Mutational analysis of a nanobody against human Regulator of MON1-CCZ1 complex

A phenylalanine on a loop between helices marked the site on the Mic1 domain of human Regulator of MON1-CCZ1 complex. All structures and effects on binding were predicted by computer rather than measured.

Target sequence: KKEMPHKFVIAVLMEYIRSLNQFQIAVQHYLHELVIKTLVQHNLFYMLHQFLQYHVLSDSKPLACLLLSLESFYPPAHQLSLDMLKRLSTANDEIVEVLLSKHQVLAALRFIRGIGGHDNISARKFLDAAKQTEDNMLFYTIFRFFEQRNQRLRGSPNFTPGEHCEE

Starting nanobody: QVQLVESGGGVVQPGRSLRLSCAASGFTFSDYDTGWYRQAPGKQRELVAYIFVKLDLPRYADSVKGRFTISRDNSKNTMYLQMNSLKPEDTAVYYCARRESRFSVLFYWGQGTQVTVSS

Modelled complex:
């Protein structure tokens, strides 16, 4: 079977996954990886994009991580990864990390404000990312945001110097 | 501390071969996405070859596909780039890179090794 056309292999794998979903059997992660590996190996990024747009593959953090890795070969994979992470209610820290690594510091700040979960977010990660942009006004804005947060959090049982802005 | 040290660069004639090495310390190559990038004078750093650790799959830029081979030797914690049929347009500083973390698009970089292909 080493000489089977790759599109036939993909079709069989997707039909197997569809069948598992139809019977509400959990699709093991390695099946998603095998489909993606085959698509990437044969430069079938358009097909991968369509599979993700139509939610044929289940959302997961491992899958989103793999999509982020593909950006160098298929730039739209970045947004596909972010969209998947946003659909996962448990991936807010990962979204922040992705945005900060792209130097999209204000977008990351807006995101954490929109979800209301910024009390435990590391000020250091934001300040480091802002410093890398070399935009002094951005850095000051970030510093002021976390300074105000730290003043609100003083006396909190979870306050740990070094995890919050100390500048 | 993560360190990447490239070696094996040099001056070669077109059509010849060269093998670059990247010795790693502070981490194990088999745990991370890693790759080779290059930067020619006046150009942006560009991807040459990459290993997706989760897929155990090497991928190459179109300009080097069929000529370059990325590989790893886990016993020496060293990554290689075998460069065959070198062309003048392959002239660049070559960098070894490791993905910073799972959800970061940033890399740890080595200091680079110069490859010059000239007649």
């Amino acid at each position: 079977k080493k000489e089977m056309p790759h599109k036939f292999v993909i079709a069989v794998l997707m039909e197997y996954i569809r069948s598992l979903n139809q019977f509400q059997i959990a699709v093991q992660h390695y099946l998603h990886e095998l489909v993606i590996k085959t698509l990437v190996q044969h430069n079938l990024f358009y097909m991968l994009h369509q599979f993700l747009q139509y939610h044929v593959l289940s959302d997961s953090k491992p899958l989103a991580c793999l999509l982020l890795s593909l950006e160098s070969f298929y730039p739209p994979a970045h947004q596909l990864s972010l969209d998947m992470l946003k659909r996962l209610s448990t991936a807010n820290d990962e979204i922040v990390e992705v945005l900060l690594s792209k130097h999209q510091v204000l977008a990351a700040l807006r995101f954490i404000r929109g979800i209301g979960g910024h009390d435990n977010i590391s000020a250091r990660k934001f300040l480091d990312a802002a410093k890398q942009t070399e935009d002094n006004m951005l850095f000051y804005t970030i510093f002021r945001f976390f300074e105000q947060r730290n003043q609100r959090l003083r006396g909190s049982p979870n306050f740990t110097p070094g995890e919050h802005c100390e500048e | 501390q993560v360190q990447l040290v490239e070696s094996g660069g040099g001056v070669v004639q077109p059509g010849r071969s060269l093998r670059l090495s990247c010795a790693a310390s502070g981490f194990t190559f088999s745990d991370y996405d890693t790759g080779w990038y290059r930067q020619a004078p006046g150009k942006q750093r560009e991807l040459v070859a990459y290993i997706f650790v989760k897929l155990d799959l090497p991928r190459y830029a179109d300009s080097v596909k069929g000529r370059f081979t990325i590989s790893r030797d886990n016993s020496k914690n060293t990554m290689y780039l075998q460069m065959n049929s070198l062309k003048p347009e392959d002239t660049a500083v070559y960098y070894c890179a490791r993905r910073e973390s799972r959800f970061s698009v940033l890399f740890y970089w080595g200091q680079g090794t110069q490859v010059t292909v000239s007649s």

Residues were numbered sequentially along each chain, not by an antibody scheme. The loop phenylalanine, target Phe73, initially lay against nanobody Leu47, Tyr50, Phe52 and Arg59, while CDR3 reached across neighboring helices. Each mutant was built from and compared with the baseline, the best design so far.

F52Y+R99F ranked far worse than the starting design. In the nanobody, CDR2 Phe52 had rested on target Ser69, Leu70 and Phe73, and CDR3 Arg99 on target Leu68 and Ser69. The mutant could not be placed reliably, leaving the effects of the added hydroxyl and the lost charge unresolved.

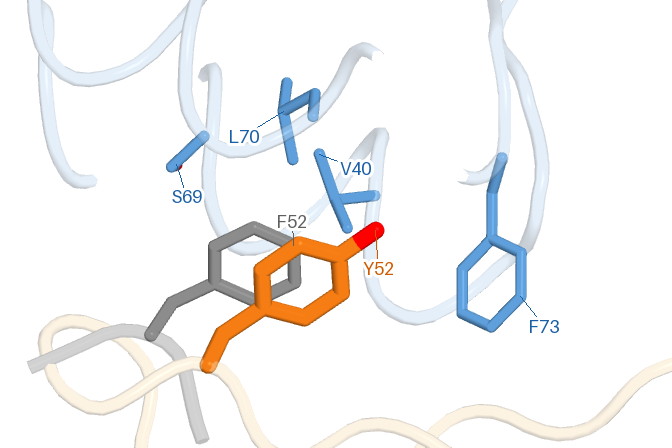
F52Y near target Ser69, Leu70 and Phe73, with the old side chain gray, the new one orange and target residues blue. Here and below, any dashes link polar atoms that lie close in one sampled model; only those that persist from model to model count as bonds in the text.

D56Q+R99T also ranked far worse. CDR2 Asp56 had only grazed target Lys37, and threonine may have been too short to replace Arg99 against target Leu68 and Ser69. No dependable model of the complex emerged to check this.

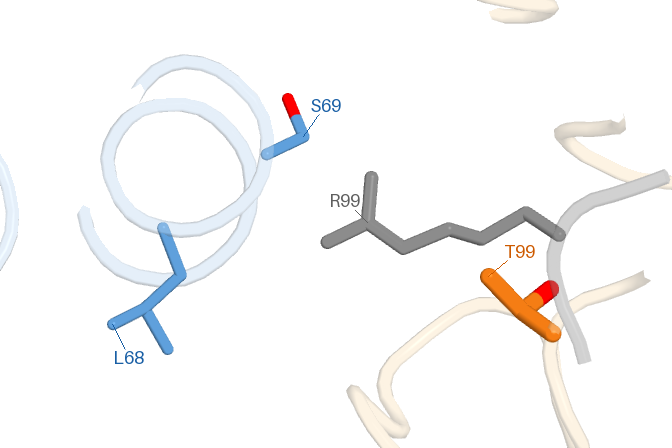
R99T beside target Leu68 and Ser69.

K54G+V105P ranked far below the baseline. Glycine removed the CDR2 amine that had formed a salt bridge with target Glu33. Proline, which restricts the backbone and lacks an amide hydrogen, replaced a CDR3 valine whose backbone had hydrogen-bonded to target Ser101. Either could have mattered, but the new arrangement was uncertain.

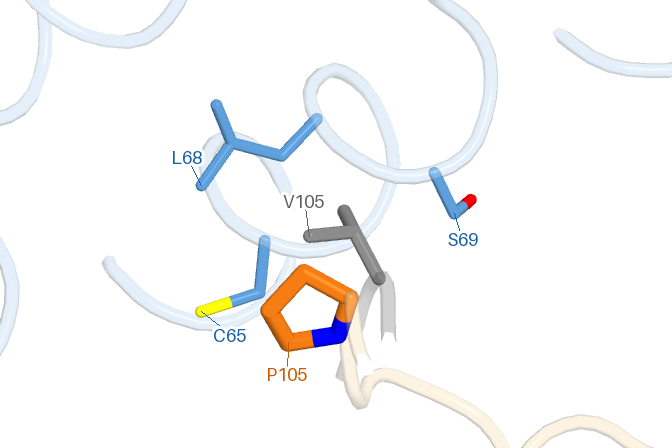
V105P with target Cys65, Leu68 and Ser69, the old binder superimposed on the new pose.

F29L+L55I+R102G ranked better and became the baseline. CDR1 position 29 made no lasting target contact before or after, and CDR2 Ile55 kept leucine's contacts with target Glu33, Lys37 and Leu66. Gly102 largely gave up arginine's packing against target Cys65, but the backbones of nanobody Phe103 and Ser104 gained hydrogen bonds to target Glu97. Glycine may have let CDR3 settle, although no mutation was isolated. The gain came despite lost polar contacts, including the Lys54 salt bridge to target Glu33.

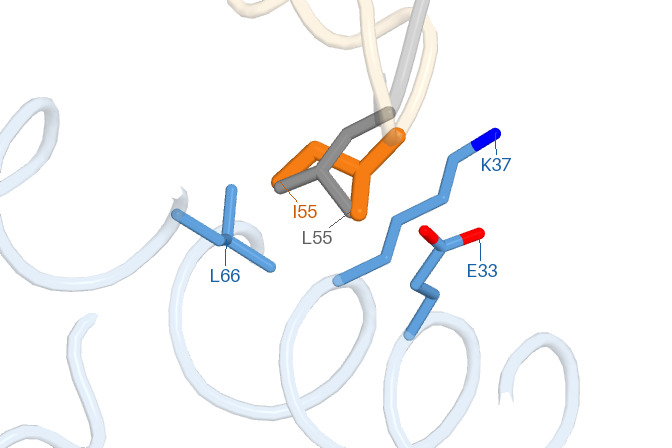
L55I among target Glu33, Lys37 and Leu66.

F52I+V105H+L106N ranked about the same and was not kept. His105 preserved valine's contacts and added a hydrogen bond to target Glu71, while Asn106 lay against target Ser101 as leucine had. Ile52 lost the ring's contact with target Phe73, so gains and losses may have cancelled.

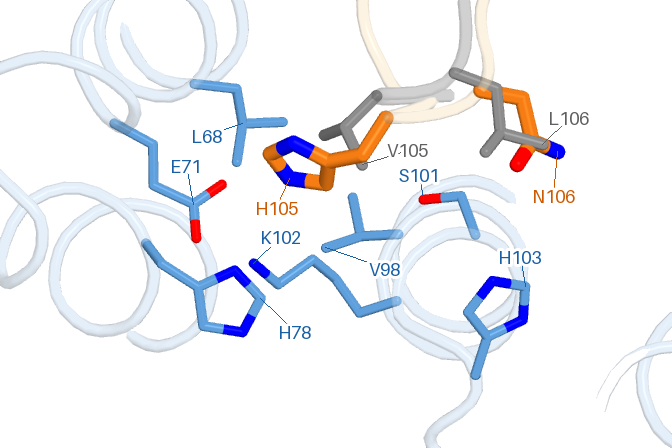
V105H+L106N with target Leu68, Glu71, Ser101 and Lys102.

With F103N+L106S, the design ranked far worse. Nanobody Phe103 had filled a pocket lined by target Lys61, Ala64, Cys65, Leu68, Leu85, Glu94, Glu97 and Val98. A small polar amide probably suited this partly hydrophobic space poorly. However, the nanobody also lost the leucine against target Ser101, and its position could not be established.

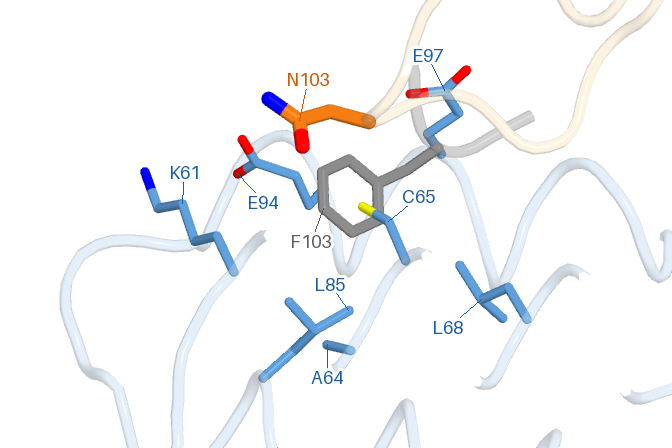
F103N among target Ala64, Cys65, Leu68 and Leu85.

F52L+L106R left the ranking essentially unchanged, and the baseline stood. Leu52 kept phenylalanine's packing partners, and Arg106 formed hydrogen bonds to target Gln132 and the backbone of target Leu100. Nanobody Ile55 meanwhile lost its backbone bond to target Lys37, possibly offsetting these additions.

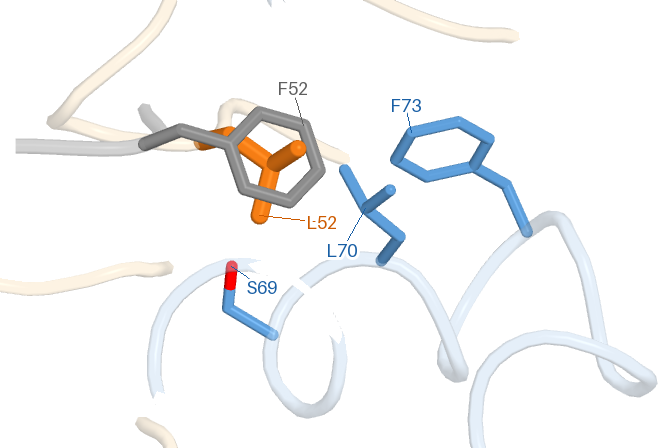
F52L beside target Ser69, Leu70 and Phe73.

I55M+F103K+V105N ranked far worse, with no reliable placement on the target. It put a charge where nanobody Phe103 had filled the pocket and a polar group where Val105 had met target Leu68. Both plausibly cost hydrophobic packing, though replacing Ile55 beside target Leu66 could also have contributed.

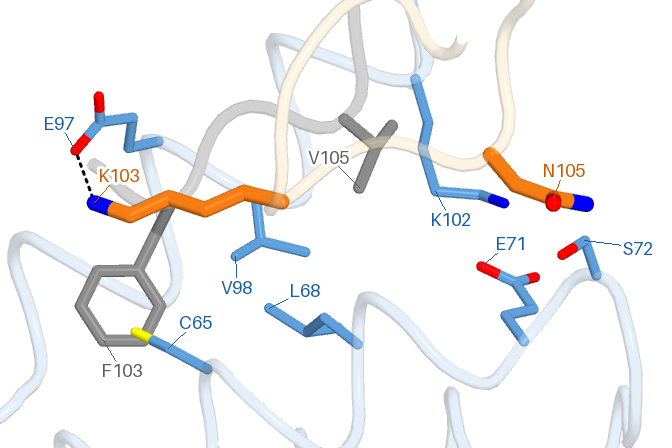
F103K+V105N with target Cys65, Leu68, Glu97 and Val98.

The mutant K54G+I55L+R99K ranked far worse as well. Lys99 still met target Ser69, but Leu55 retained only target Lys37, and nanobody Leu57 left target Lys37 and Val40. Lys54 had made only light contact in this baseline, so glycine may have acted by loosening CDR2.

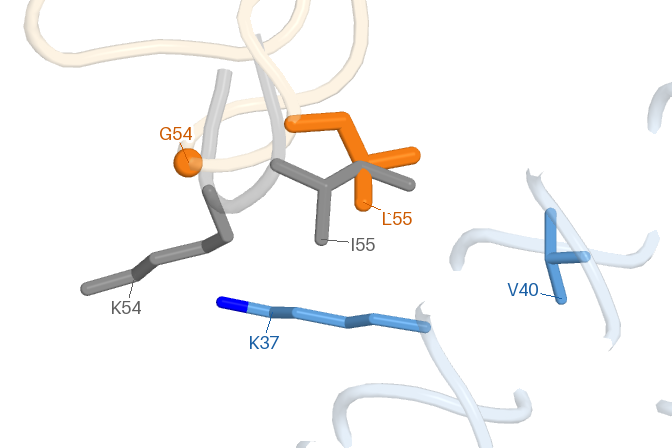
K54G+I55L near target Lys37 and Val40, the old binder superimposed on the new pose.

F52M+R99G likewise ranked far worse. A flexible methionine replaced the CDR2 ring that had rested on target Ser69, Leu70 and Phe73, and glycine removed the CDR3 side chain that had met target Ser69. Packing around that serine may have suffered on both counts, but the modelled complex was too uncertain to show it.

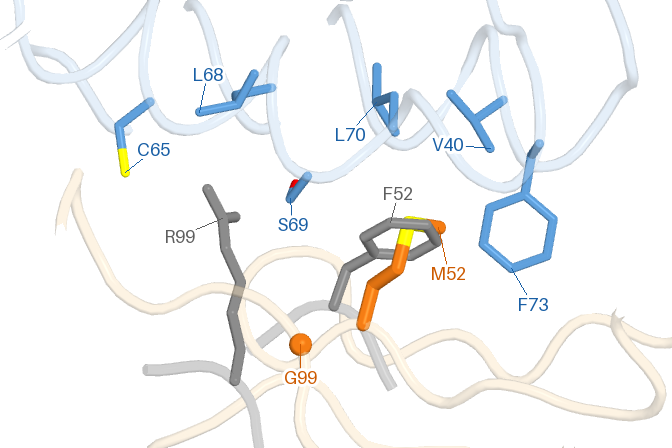
F52M+R99G with target Leu68, Ser69, Leu70 and Phe73.

S101G+L106R ranked better and was carried forward. Arg106 kept leucine's packing against target Ser101 and again bonded to target Gln132 and the Leu100 backbone. The nanobody's own Ser101 had merely brushed target Glu97, and glycine made no persistent contact. Nearby, the Phe103 backbone switched its hydrogen bond from target Glu97 to Val98. Since L106R had brought no net gain alongside F52L, added CDR3 flexibility may have contributed.

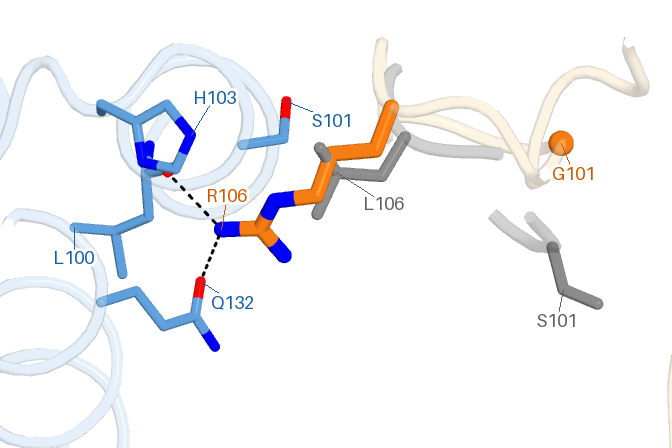
S101G+L106R with target Leu100, Ser101 and Gln132.

F52L+I55L+P58I ranked slightly better and became the baseline. Leu52 kept only target Phe73 from the ring's partners, Leu55 reproduced isoleucine's contacts, and position 58 had no stable contact in either form. Nanobody Leu57 regained target Lys37, perhaps because removing the adjacent proline relaxed CDR2.

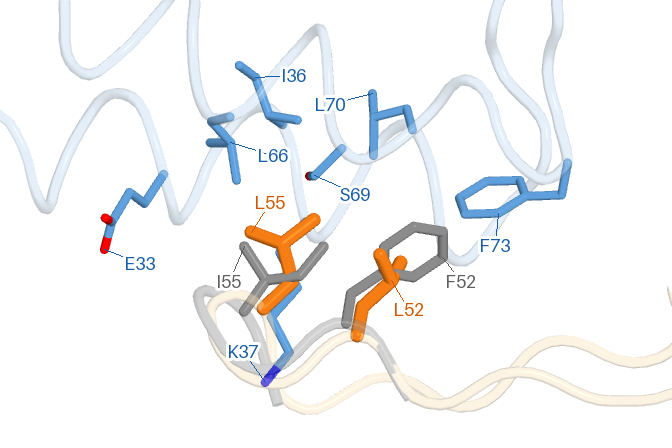
F52L+I55L with target Glu33, Lys37, Leu66 and Phe73.

L52F+K54G+V105P ranked far worse. Phe52 added contact with target Leu70, but Gly54 lost the salt bridge to target Glu33, which had re-formed in this baseline. Pro105 lost both packing against target Leu68 and the backbone bond to target Ser101, suggesting that both loops were disturbed.

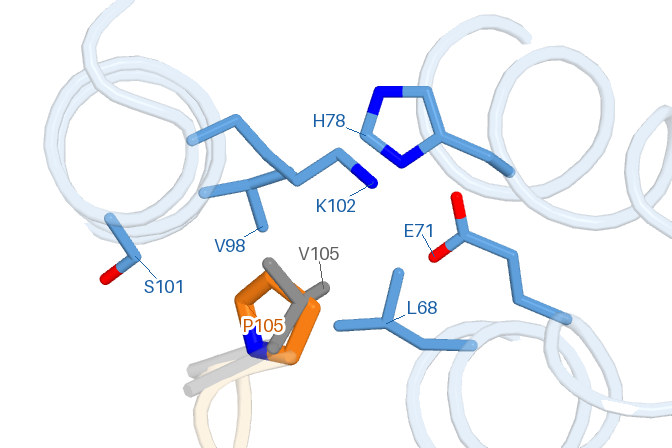
V105P near target Leu68, Ser101 and Lys102.

L52F+V105P+F107Y ranked worse. The hydroxyl of CDR3 Tyr107 turned a glancing contact with target Ser72 into a hydrogen bond. That was apparently outweighed by losses elsewhere: Pro105 left target Ser101 and Lys102, and position 52 exchanged target Phe73 for Leu70.

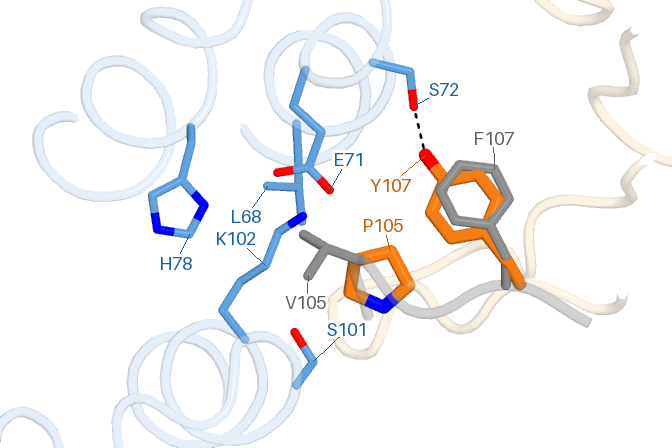
V105P+F107Y with target Leu68, Ser72, Ser101 and Lys102.

L52F+K54G+G102R ranked far below the baseline. Phe52 spread onto target Ser69 and Leu70, and Arg102 lay against target Cys65. However, target Glu33 lost its salt bridge and its packing with nanobody Leu55, and nanobody Tyr50 left target Ser72. Disruption of CDR2 was a plausible cause.

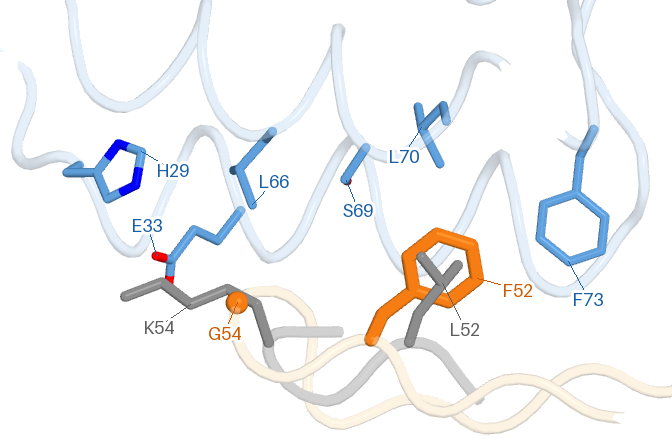
L52F+K54G with target Glu33, Leu66, Leu70 and Phe73.

The best design was the mutant produced by F52L+I55L+P58I. It ranked far better than the start, had a confidently predicted interface, and differed overall by F29L+F52L+P58I+S101G+R102G+L106R.

Final nanobody: QVQLVESGGGVVQPGRSLRLSCAASGFTLSDYDTGWYRQAPGKQRELVAYILVKLDLIRYADSVKGRFTISRDNSKNTMYLQMNSLKPEDTAVYYCARREGGFSVRFYWGQGTQVTVSS

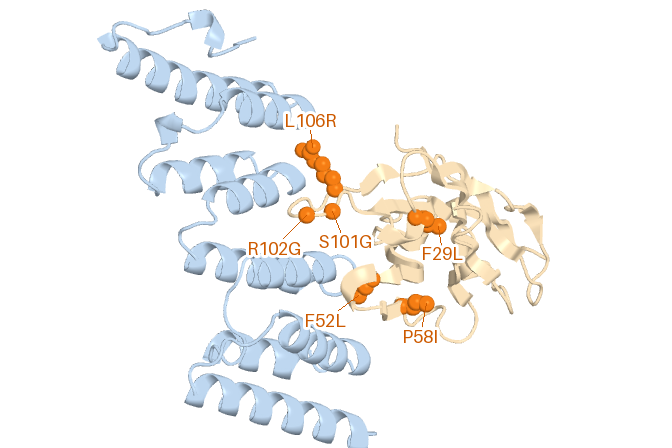
The final complex, with the target pale blue, the nanobody pale orange and side chains that differ from the start as orange spheres.

In CDR3, the predictions favored aromatic Phe103 in the helical pocket, a residue at 105 able to pack against target Leu68 while its backbone bonded to target Ser101, and Arg106 reaching target Gln132, together with glycines at 101 and 102. In CDR2, they favored Lys54 opposite target Glu33, leucine or isoleucine at 55, and a hydrophobic residue at 52 against target Phe73. Nanobody Leu47, Tyr50, Leu57 and Arg59 also supported the interface but were never varied. The predictions disfavored mutants carrying glycine at 54, proline at 105, a polar or charged residue at 103, or any tested replacement of Arg99, although none of these mutations was examined alone.